# A nanobody against a HicB-like antitoxin domain

Target, a HicB-like antitoxin domain-containing protein from Methanosphaerula palustris: MRYLNYRILLRKEPESGYTTVTVPMLPGCVTYGETIDDAITMAREAIELSIEDLQEKGEDIPTEEGLLEYILTIEAHA

Starting nanobody: QVQLQESGGGLVQPGGSLRLSCAASGLTSSANIMSWYRQAPGKERELVATTASGGGPPQYADSVKGRFTISRDNAKNTVSLQMNSLKPEDTAVYYCNLVSFEGYDMDPYWGQGTQVTVSS

Predicted structure:
């Protein structure tokens, strides 16, 4: 059994106060939680379901092999 | 242009039931979180129920747990709220909310609201 890694993006939705989670490599895979820990738990379940659906359909499972992530800091001018 | 259309509001006696529906059109992304909010006169708007397009269990305000059920039809981009055992304190304008996710964008949309009145 191999392991798969997926980036997740967490952002607080201001009206509900929930922590939302999106999965860049799996478009349409969105969930939320009341806390960051809840949101991560929900994201794991949502990712597993998405992969299960792809496998049932006989589709390739996207991976993040070779992906590099970098954060650049720039000075904003007014 | 994302638009939300609510329906199903009305007048009902205590203990009765109503089913609200909200249909979304103009969506460019399948990734969204849909919610029902409500606002009674003189009160702040409050979150009632939430569901996500990616699945998982819905969430409910404590005041409606066990009485209200949110459900969604992803093929039709429709969310429904089944409201049972209605009480006078459930009287409010109910608003459909959709938060769309596309790339790094998180965009909220609101319906115009549908009135629910629970009265003898």
């Amino acid at each position: 059994m191999r392991y798969l890694n997926y980036r997740i993006l967490l952002r607080k939705e201001p009206e509900s106060g929930y922590t939302t989670v999106t999965v860049p490599m799996l478009p349409g895979c969105v969930t939320y939680g009341e806390t960051i820990d809840d949101a991560i738990t929900m994201a794991r379940e949502a990712i597993e379901l998405s992969i299960e659906d792809l496998q049932e359909k006989g589709e390739d499972i996207p991976t993040e092999e070779g992906l590099l992530e970098y954060i650049l800091t720039i000075e904003a001018h007014a | 242009q994302v638009q939300l259309q609510e329906s199903g509001g009305g007048l009902v006696q205590p203990g009765g039931s109503l089913r609200l529906s909200c249909a979304a059109s103009g969506l460019t992304s399948s990734a969204n979180i849909m919610s029902w909010y409500r606002q009674a006169p003189g009160k702040e708007r409050e979150l009632v129920a939430t569901t996500a397009s990616g699945g998982g269990p819905p969430q409910y305000a404590d005041s409606v747990k066990g009485r209200f059920t949110i459900s969604r039809d992803n093929a039709k981009n429709t969310v429904s709220l089944q409201m049972n055992s209605l009480k006078p304190e459930d009287t409010a304008v109910y608003y459909c909310n959709l938060v769309s996710f596309e790339g790094y964008d998180m965009d909220p949309y609101w319906g115009q609201g549908t009135q629910v009145t629970v009265s003898s």

Numbering runs sequentially along each chain and follows no antibody scheme. All structures and outcomes here are computed, not measured.

The starting nanobody sits on the target's strands and adjoining loops. CDR1 and CDR2 lie around target Val30 and Tyr32, CDR3 covers target Leu9, Arg11, Glu13, Thr20 and Thr22, and the framework meets target Glu15, Ser16 and Tyr18. Each step alters the reference, the best design so far, and is compared with it.

## The strand face around target Val30

Step 1 puts asparagine in place of the binder's Phe101 and scores far below the reference. The phenyl ring rests on target Thr20, Thr22 and Val30, whereas the variant has no reliably predicted placement. The methyl groups of these residues offer a nonpolar surface, which a small polar amide probably covers poorly.

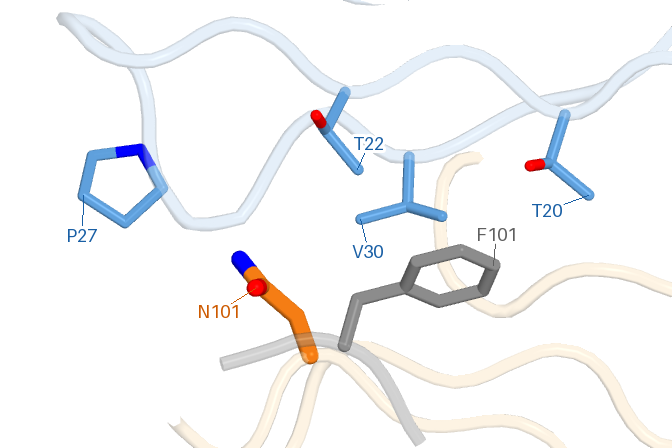
Asparagine in place of binder Phe101 near target Thr20, Thr22 and Val30, with the old side chain gray, the new one orange and target residues blue. These views use one predicted model apiece and draw its polar contacts as dashes; the text goes by what most predictions agree on, which may be fewer bonds.

With leucine in place of Ala31 and threonine in place of Ala52, step 2 falls far below the reference. These binder alanines lie against target Gly28 and Val30, and target Tyr32, respectively. The variant cannot be placed with confidence. Either larger side chain may crowd a close fit, but their effects cannot be separated.

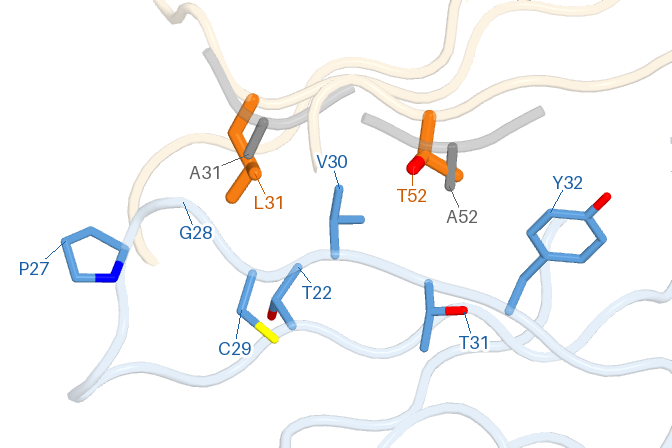
Leucine and threonine in place of binder Ala31 and Ala52, near target Gly28, Val30 and Tyr32.

## CDR2 and its neighbours

Step 3, phenylalanine in place of Gly55 and lysine in place of Gln59, scores above the reference. Binder Gly55 only grazes target Val30 and Thr31. Phenylalanine reaches a target helix at Glu45, Ala46 and Leu49, and its backbone hydrogen-bonds to target Thr31. Lysine keeps the glutamine's packing on target Tyr18 and Tyr32, adds contact with Glu34 and forms a salt bridge with Asp38.

The backbone hydrogen bond to target Tyr32 passes from binder position 59 to Pro57, and binder Gly54 loses its bond to target Val30. Added nonpolar burial and charge pairing could both contribute to the gain. Both substitutions are carried forward.

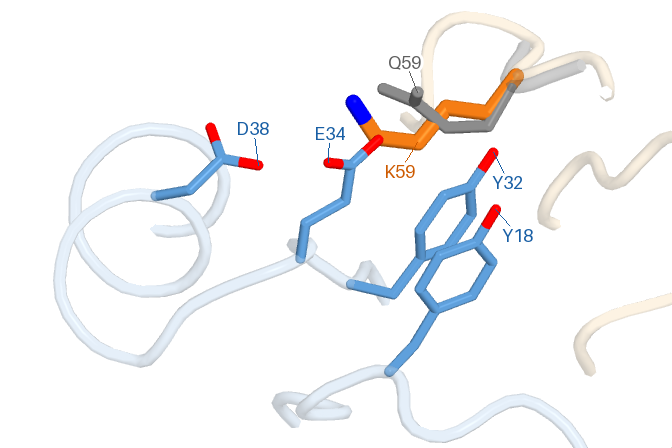
Lysine in place of binder Gln59, with target Tyr18, Tyr32, Glu34 and Asp38.

Valine in place of Ile33 and glutamine in place of Phe55 leave step 4 far below the reference. Binder Ile33 spans target Thr20, Val30 and Tyr32, while binder Phe55 covers the helix. No dependable arrangement emerges for the variant. Both substitutions remove nonpolar surface, and either could be responsible.

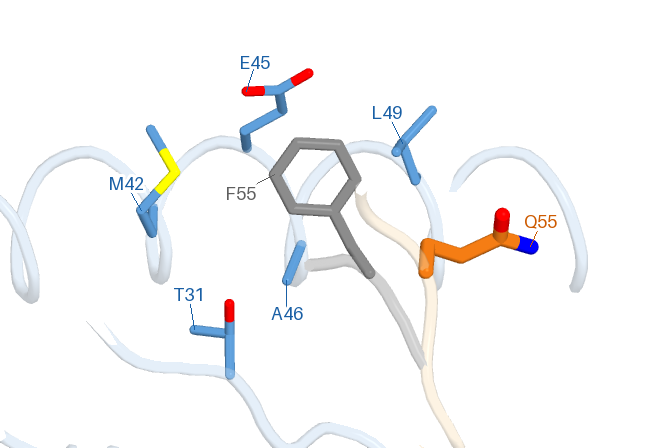
Glutamine in place of binder Phe55, with target Thr31, Met42, Glu45, Ala46 and Leu49.

## Aromatic positions in CDR3 and CDR2

Step 5 has tryptophan in place of the binder's Tyr104 and scores below the reference. Both residues lie against target Leu9 and make a backbone hydrogen bond to target Arg11. The larger ring finds no new partner, and the contacts do not explain the drop.

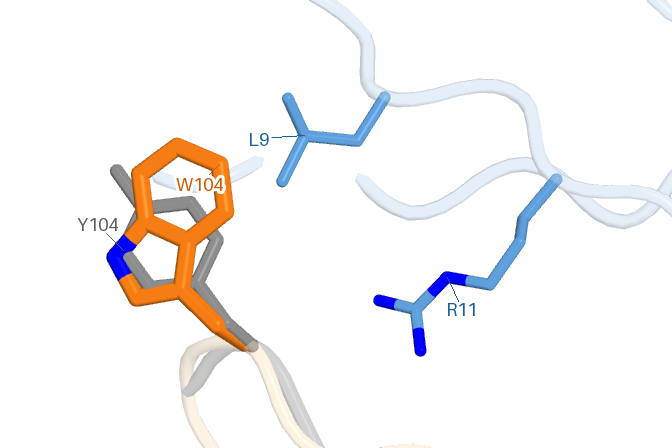
Tryptophan in place of binder Tyr104, beside target Leu9 and Arg11.

Tryptophan in place of the binder's Phe55, in step 6, scores about level with the reference. It keeps the backbone bond to target Thr31 and the packing on Glu45, Ala46 and Leu49, and also reaches Met42. This patch seems to accept either ring, with no clear reward for extra size. Phenylalanine stays.

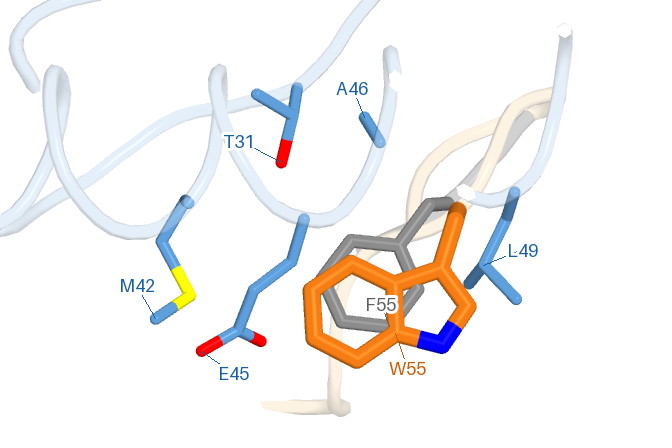
Tryptophan in place of binder Phe55, with target Thr31, Met42, Glu45, Ala46 and Leu49.

## Around target Gly28 and Val30

Step 7 combines valine in place of Ile33 with tyrosine in place of Ser53 and lands far below the reference. Valine, one carbon shorter, keeps target Tyr32 but loses Thr20 and Val30. Tyrosine, like the serine, only brushes target Gly28 and Val30. The lost packing is a plausible cause, though a cost from the tyrosine cannot be excluded.

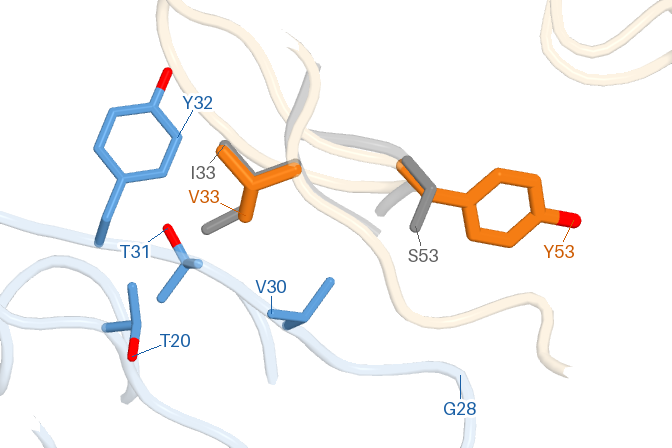
Valine and tyrosine in place of binder Ile33 and Ser53, near target Thr20, Gly28, Val30 and Tyr32.

In step 8, phenylalanine in place of Ala31 and histidine in place of Asn32 score far below the reference. Binder Ala31 fits against target Gly28 and Val30, and binder Asn32 makes only glancing contact with that valine. The variant's position is uncertain. The rings may crowd the target or reshape CDR1, and neither can be singled out.

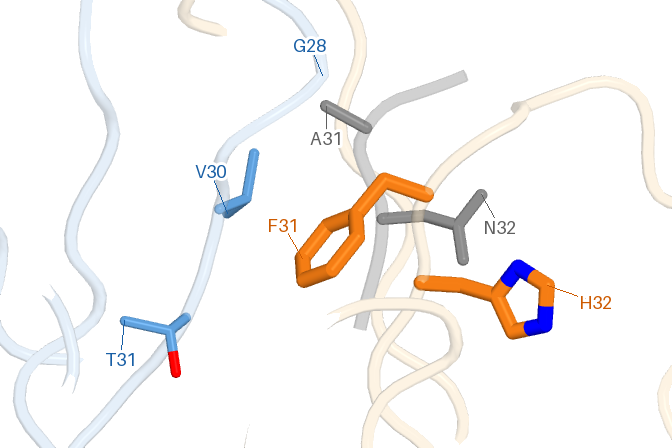
Phenylalanine and histidine in place of binder Ala31 and Asn32, near target Gly28, Val30 and Thr31.

Histidine in place of the binder's Gly54 takes step 9 above the reference. Glycine scarcely meets target Gly28 and Val30. Histidine packs against target Cys29, Val30, Ala46, Leu49 and Ser50, and hydrogen-bonds to Ser50 and the backbone of Ala46. Its ring appears to fill the space between strand and helix while satisfying polar groups there.

Binder Phe55 also gains a backbone bond to target Val30 and contact with Met42, and binder Lys59 adds a salt bridge to target Glu34. His54 joins the reference.

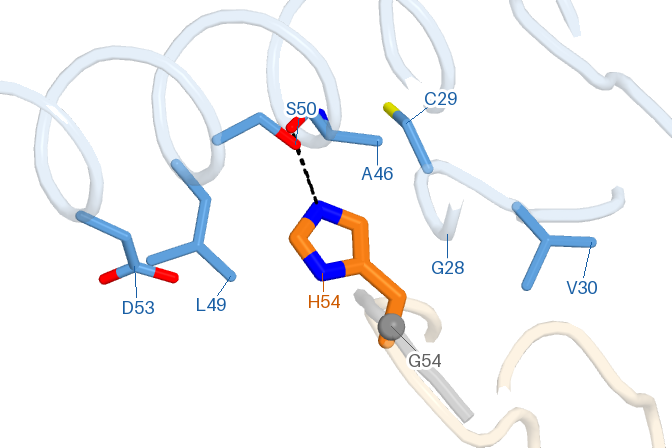
Histidine in place of binder Gly54, with target Cys29, Val30, Ala46, Leu49 and Ser50.

Step 10, with valine in place of Ile33 and serine in place of Phe101, scores far below the reference. Both original binder residues cover target Thr20 and Val30, and without them the model finds no convincing placement. Shrinking both probably leaves this patch underpacked, consistent with step 1.

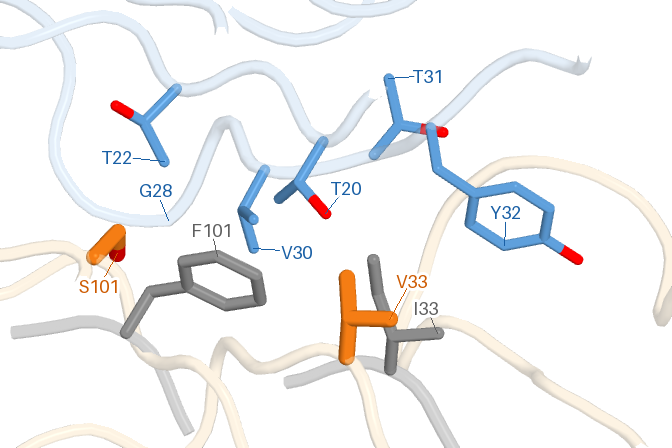
Valine and serine in place of binder Ile33 and Phe101, near target Thr20, Thr22, Val30 and Tyr32.

## Around target Tyr32

Step 11 sets isoleucine in place of the binder's Thr50 and scores roughly even with the reference. Both pack on target Tyr18 and Tyr32 and bond to Tyr32 through their backbone, so the threonine hydroxyl seems dispensable. Binder Gly56 gains a backbone bond to target Tyr32, while binder His54 loses packing on target Val30 and binder Lys59 on target Tyr32 and Glu34. Threonine is retained.

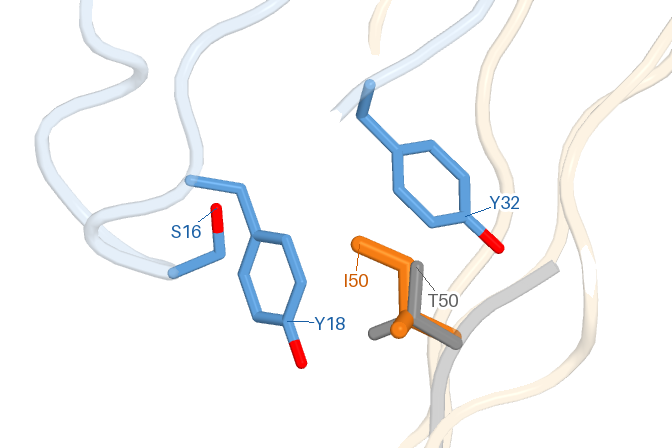
Isoleucine in place of binder Thr50, with target Ser16, Tyr18 and Tyr32.

Leucine in place of Ser30 and serine in place of Ile33 put step 12 far below the reference. Binder Ser30 hardly reaches target Gly28, whereas binder Ile33 bridges target Thr20, Val30 and Tyr32. No trustworthy complex is predicted. A small polar serine probably cannot replace that bridge, although the leucine may share the blame.

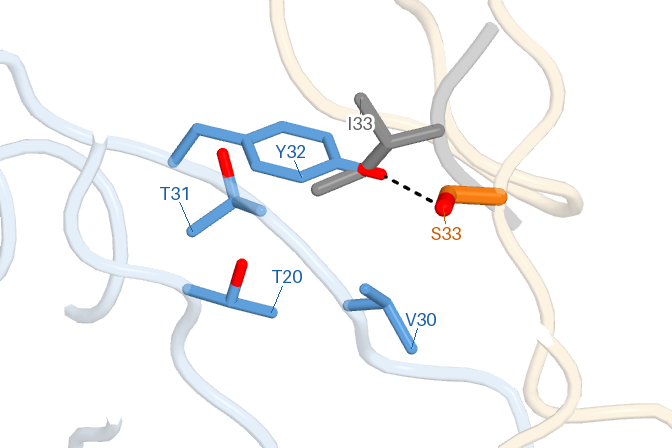
Serine in place of binder Ile33, with target Thr20, Val30, Thr31 and Tyr32.

## CDR1 and CDR2 along the strand and helix

Step 13 uses proline in place of His54 and glutamine in place of Lys59, and scores far below the reference. Proline gives up the histidine's packing and hydrogen bonds and merely skims target Gly28. Glutamine keeps only target Tyr32, losing Tyr18 and the salt bridges to Glu34 and Asp38. Binder Phe55 loses its backbone bond to target Val30, and binder Leu47 its contact with target Ser16. The losses at either substituted position could account for the fall.

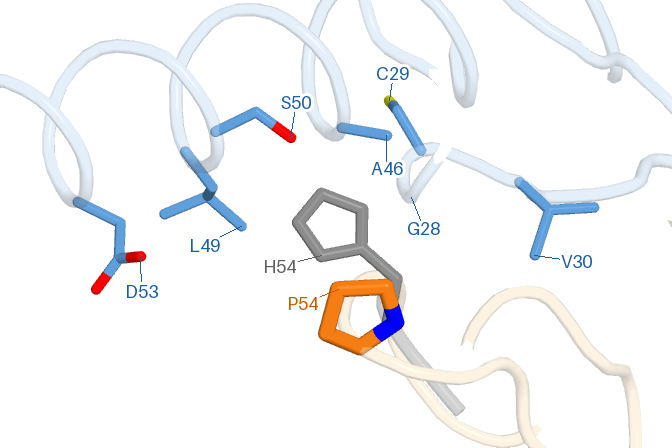
Proline in place of binder His54, with target Gly28, Cys29, Val30, Ala46 and Ser50.

With leucine in place of the binder's Asn32, step 14 scores far below the reference. The asparagine is only marginally in contact with target Val30, yet the variant has no well-defined placement. Direct contacts do not explain this. Asparagine may help hold CDR1 in shape.

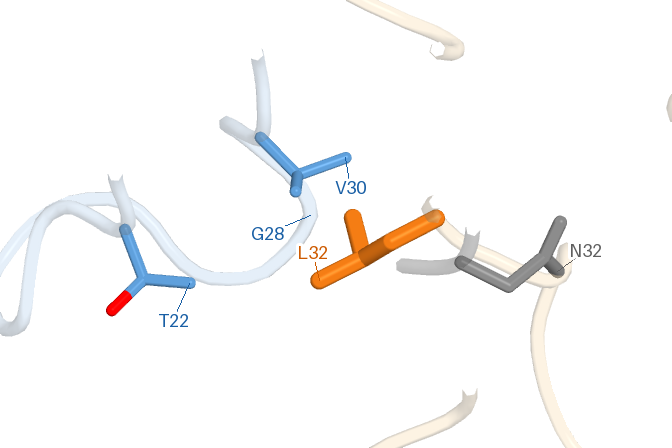
Leucine in place of binder Asn32, with the variant laid onto the earlier design's pose near target Thr22, Gly28 and Val30.

Step 15, leucine in place of His54 and asparagine in place of Gly56, scores below the reference. Leucine keeps only target Cys29 and Ala46, and its side chain cannot hydrogen-bond. Where glycine had little contact, asparagine packs on target Tyr32 and bonds to its backbone and to Thr31. However, binder Phe55 loses its backbone bonds to target Val30 and Thr31, and binder Lys59 its salt bridge to target Glu34. The new bonds apparently do not offset the losses, which could stem from either substitution.

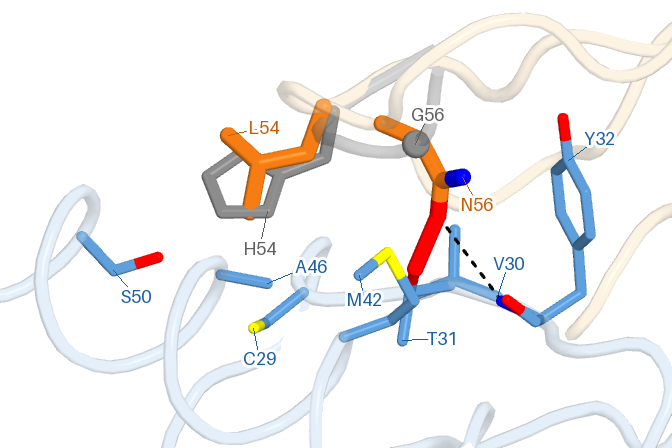
Leucine and asparagine in place of binder His54 and Gly56, near target Cys29, Thr31, Tyr32 and Ala46.

Tyrosine in place of the binder's His54 leaves step 16 about level with the reference. It packs on the same target residues, but its hydrogen bonds go to Asp53 and the backbone of Ser50. Binder Phe55 gains packing on target Thr31, while binder Pro57 loses target Met42. Either polar ring seems to suit this space, and histidine stays.

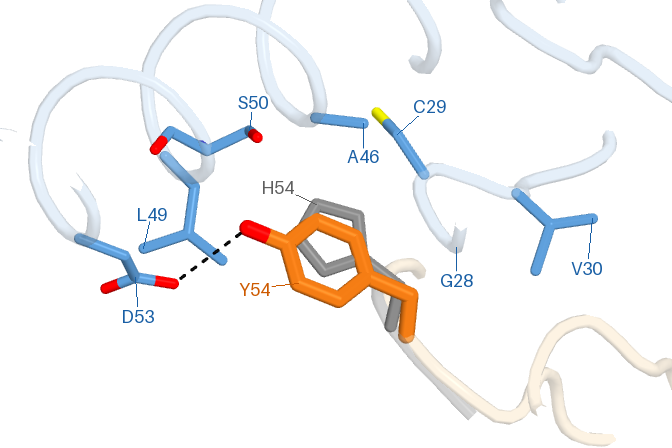
Tyrosine in place of binder His54, with target Cys29, Val30, Ala46, Leu49, Ser50 and Asp53.

## The whole interface

The best design is the one from step 9, carrying His54, Phe55 and Lys59. It scores far above the starting nanobody, and its interface is predicted with confidence.

Its sequence: QVQLQESGGGLVQPGGSLRLSCAASGLTSSANIMSWYRQAPGKERELVATTASHFGPPKYADSVKGRFTISRDNAKNTVSLQMNSLKPEDTAVYYCNLVSFEGYDMDPYWGQGTQVTVSS

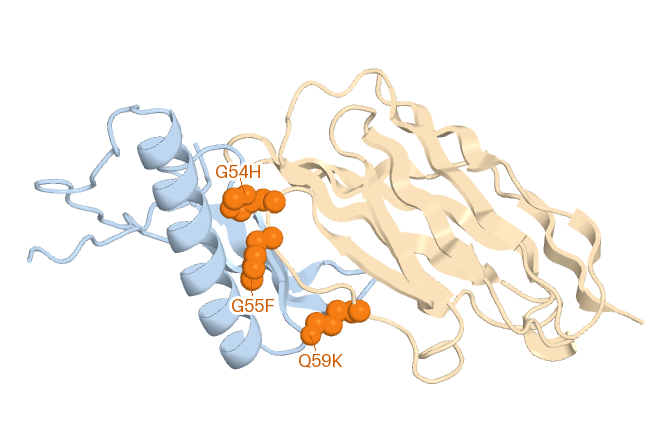
The final complex, target pale blue and binder pale orange, with side chains that differ from the start shown as orange spheres.

The predictions favor a binder that covers the nonpolar strand face and extends CDR2 onto the helix. Binder Phe101 and Ile33 cover the patch around target Thr20 and Val30. Binder position 54 suits a ring that can hydrogen-bond, histidine or tyrosine, and position 55 suits phenylalanine or tryptophan against target Met42, Ala46 and Leu49. Lysine at binder position 59 complements target Glu34 and Asp38, though its benefit is never isolated.

Elsewhere in the binder, position 50 accepts threonine or isoleucine, and tyrosine is preferred to tryptophan at 104. The framework contacts, including the salt bridge from binder Arg45 to target Glu15, persist but are untested.

The predictions most clearly disfavor a small polar residue at binder position 101 and leucine in place of Asn32. On the weaker evidence of paired substitutions, they also argue against shortening Ile33, enlarging Ala31 or Ala52, and giving up the rings at 54 and 55.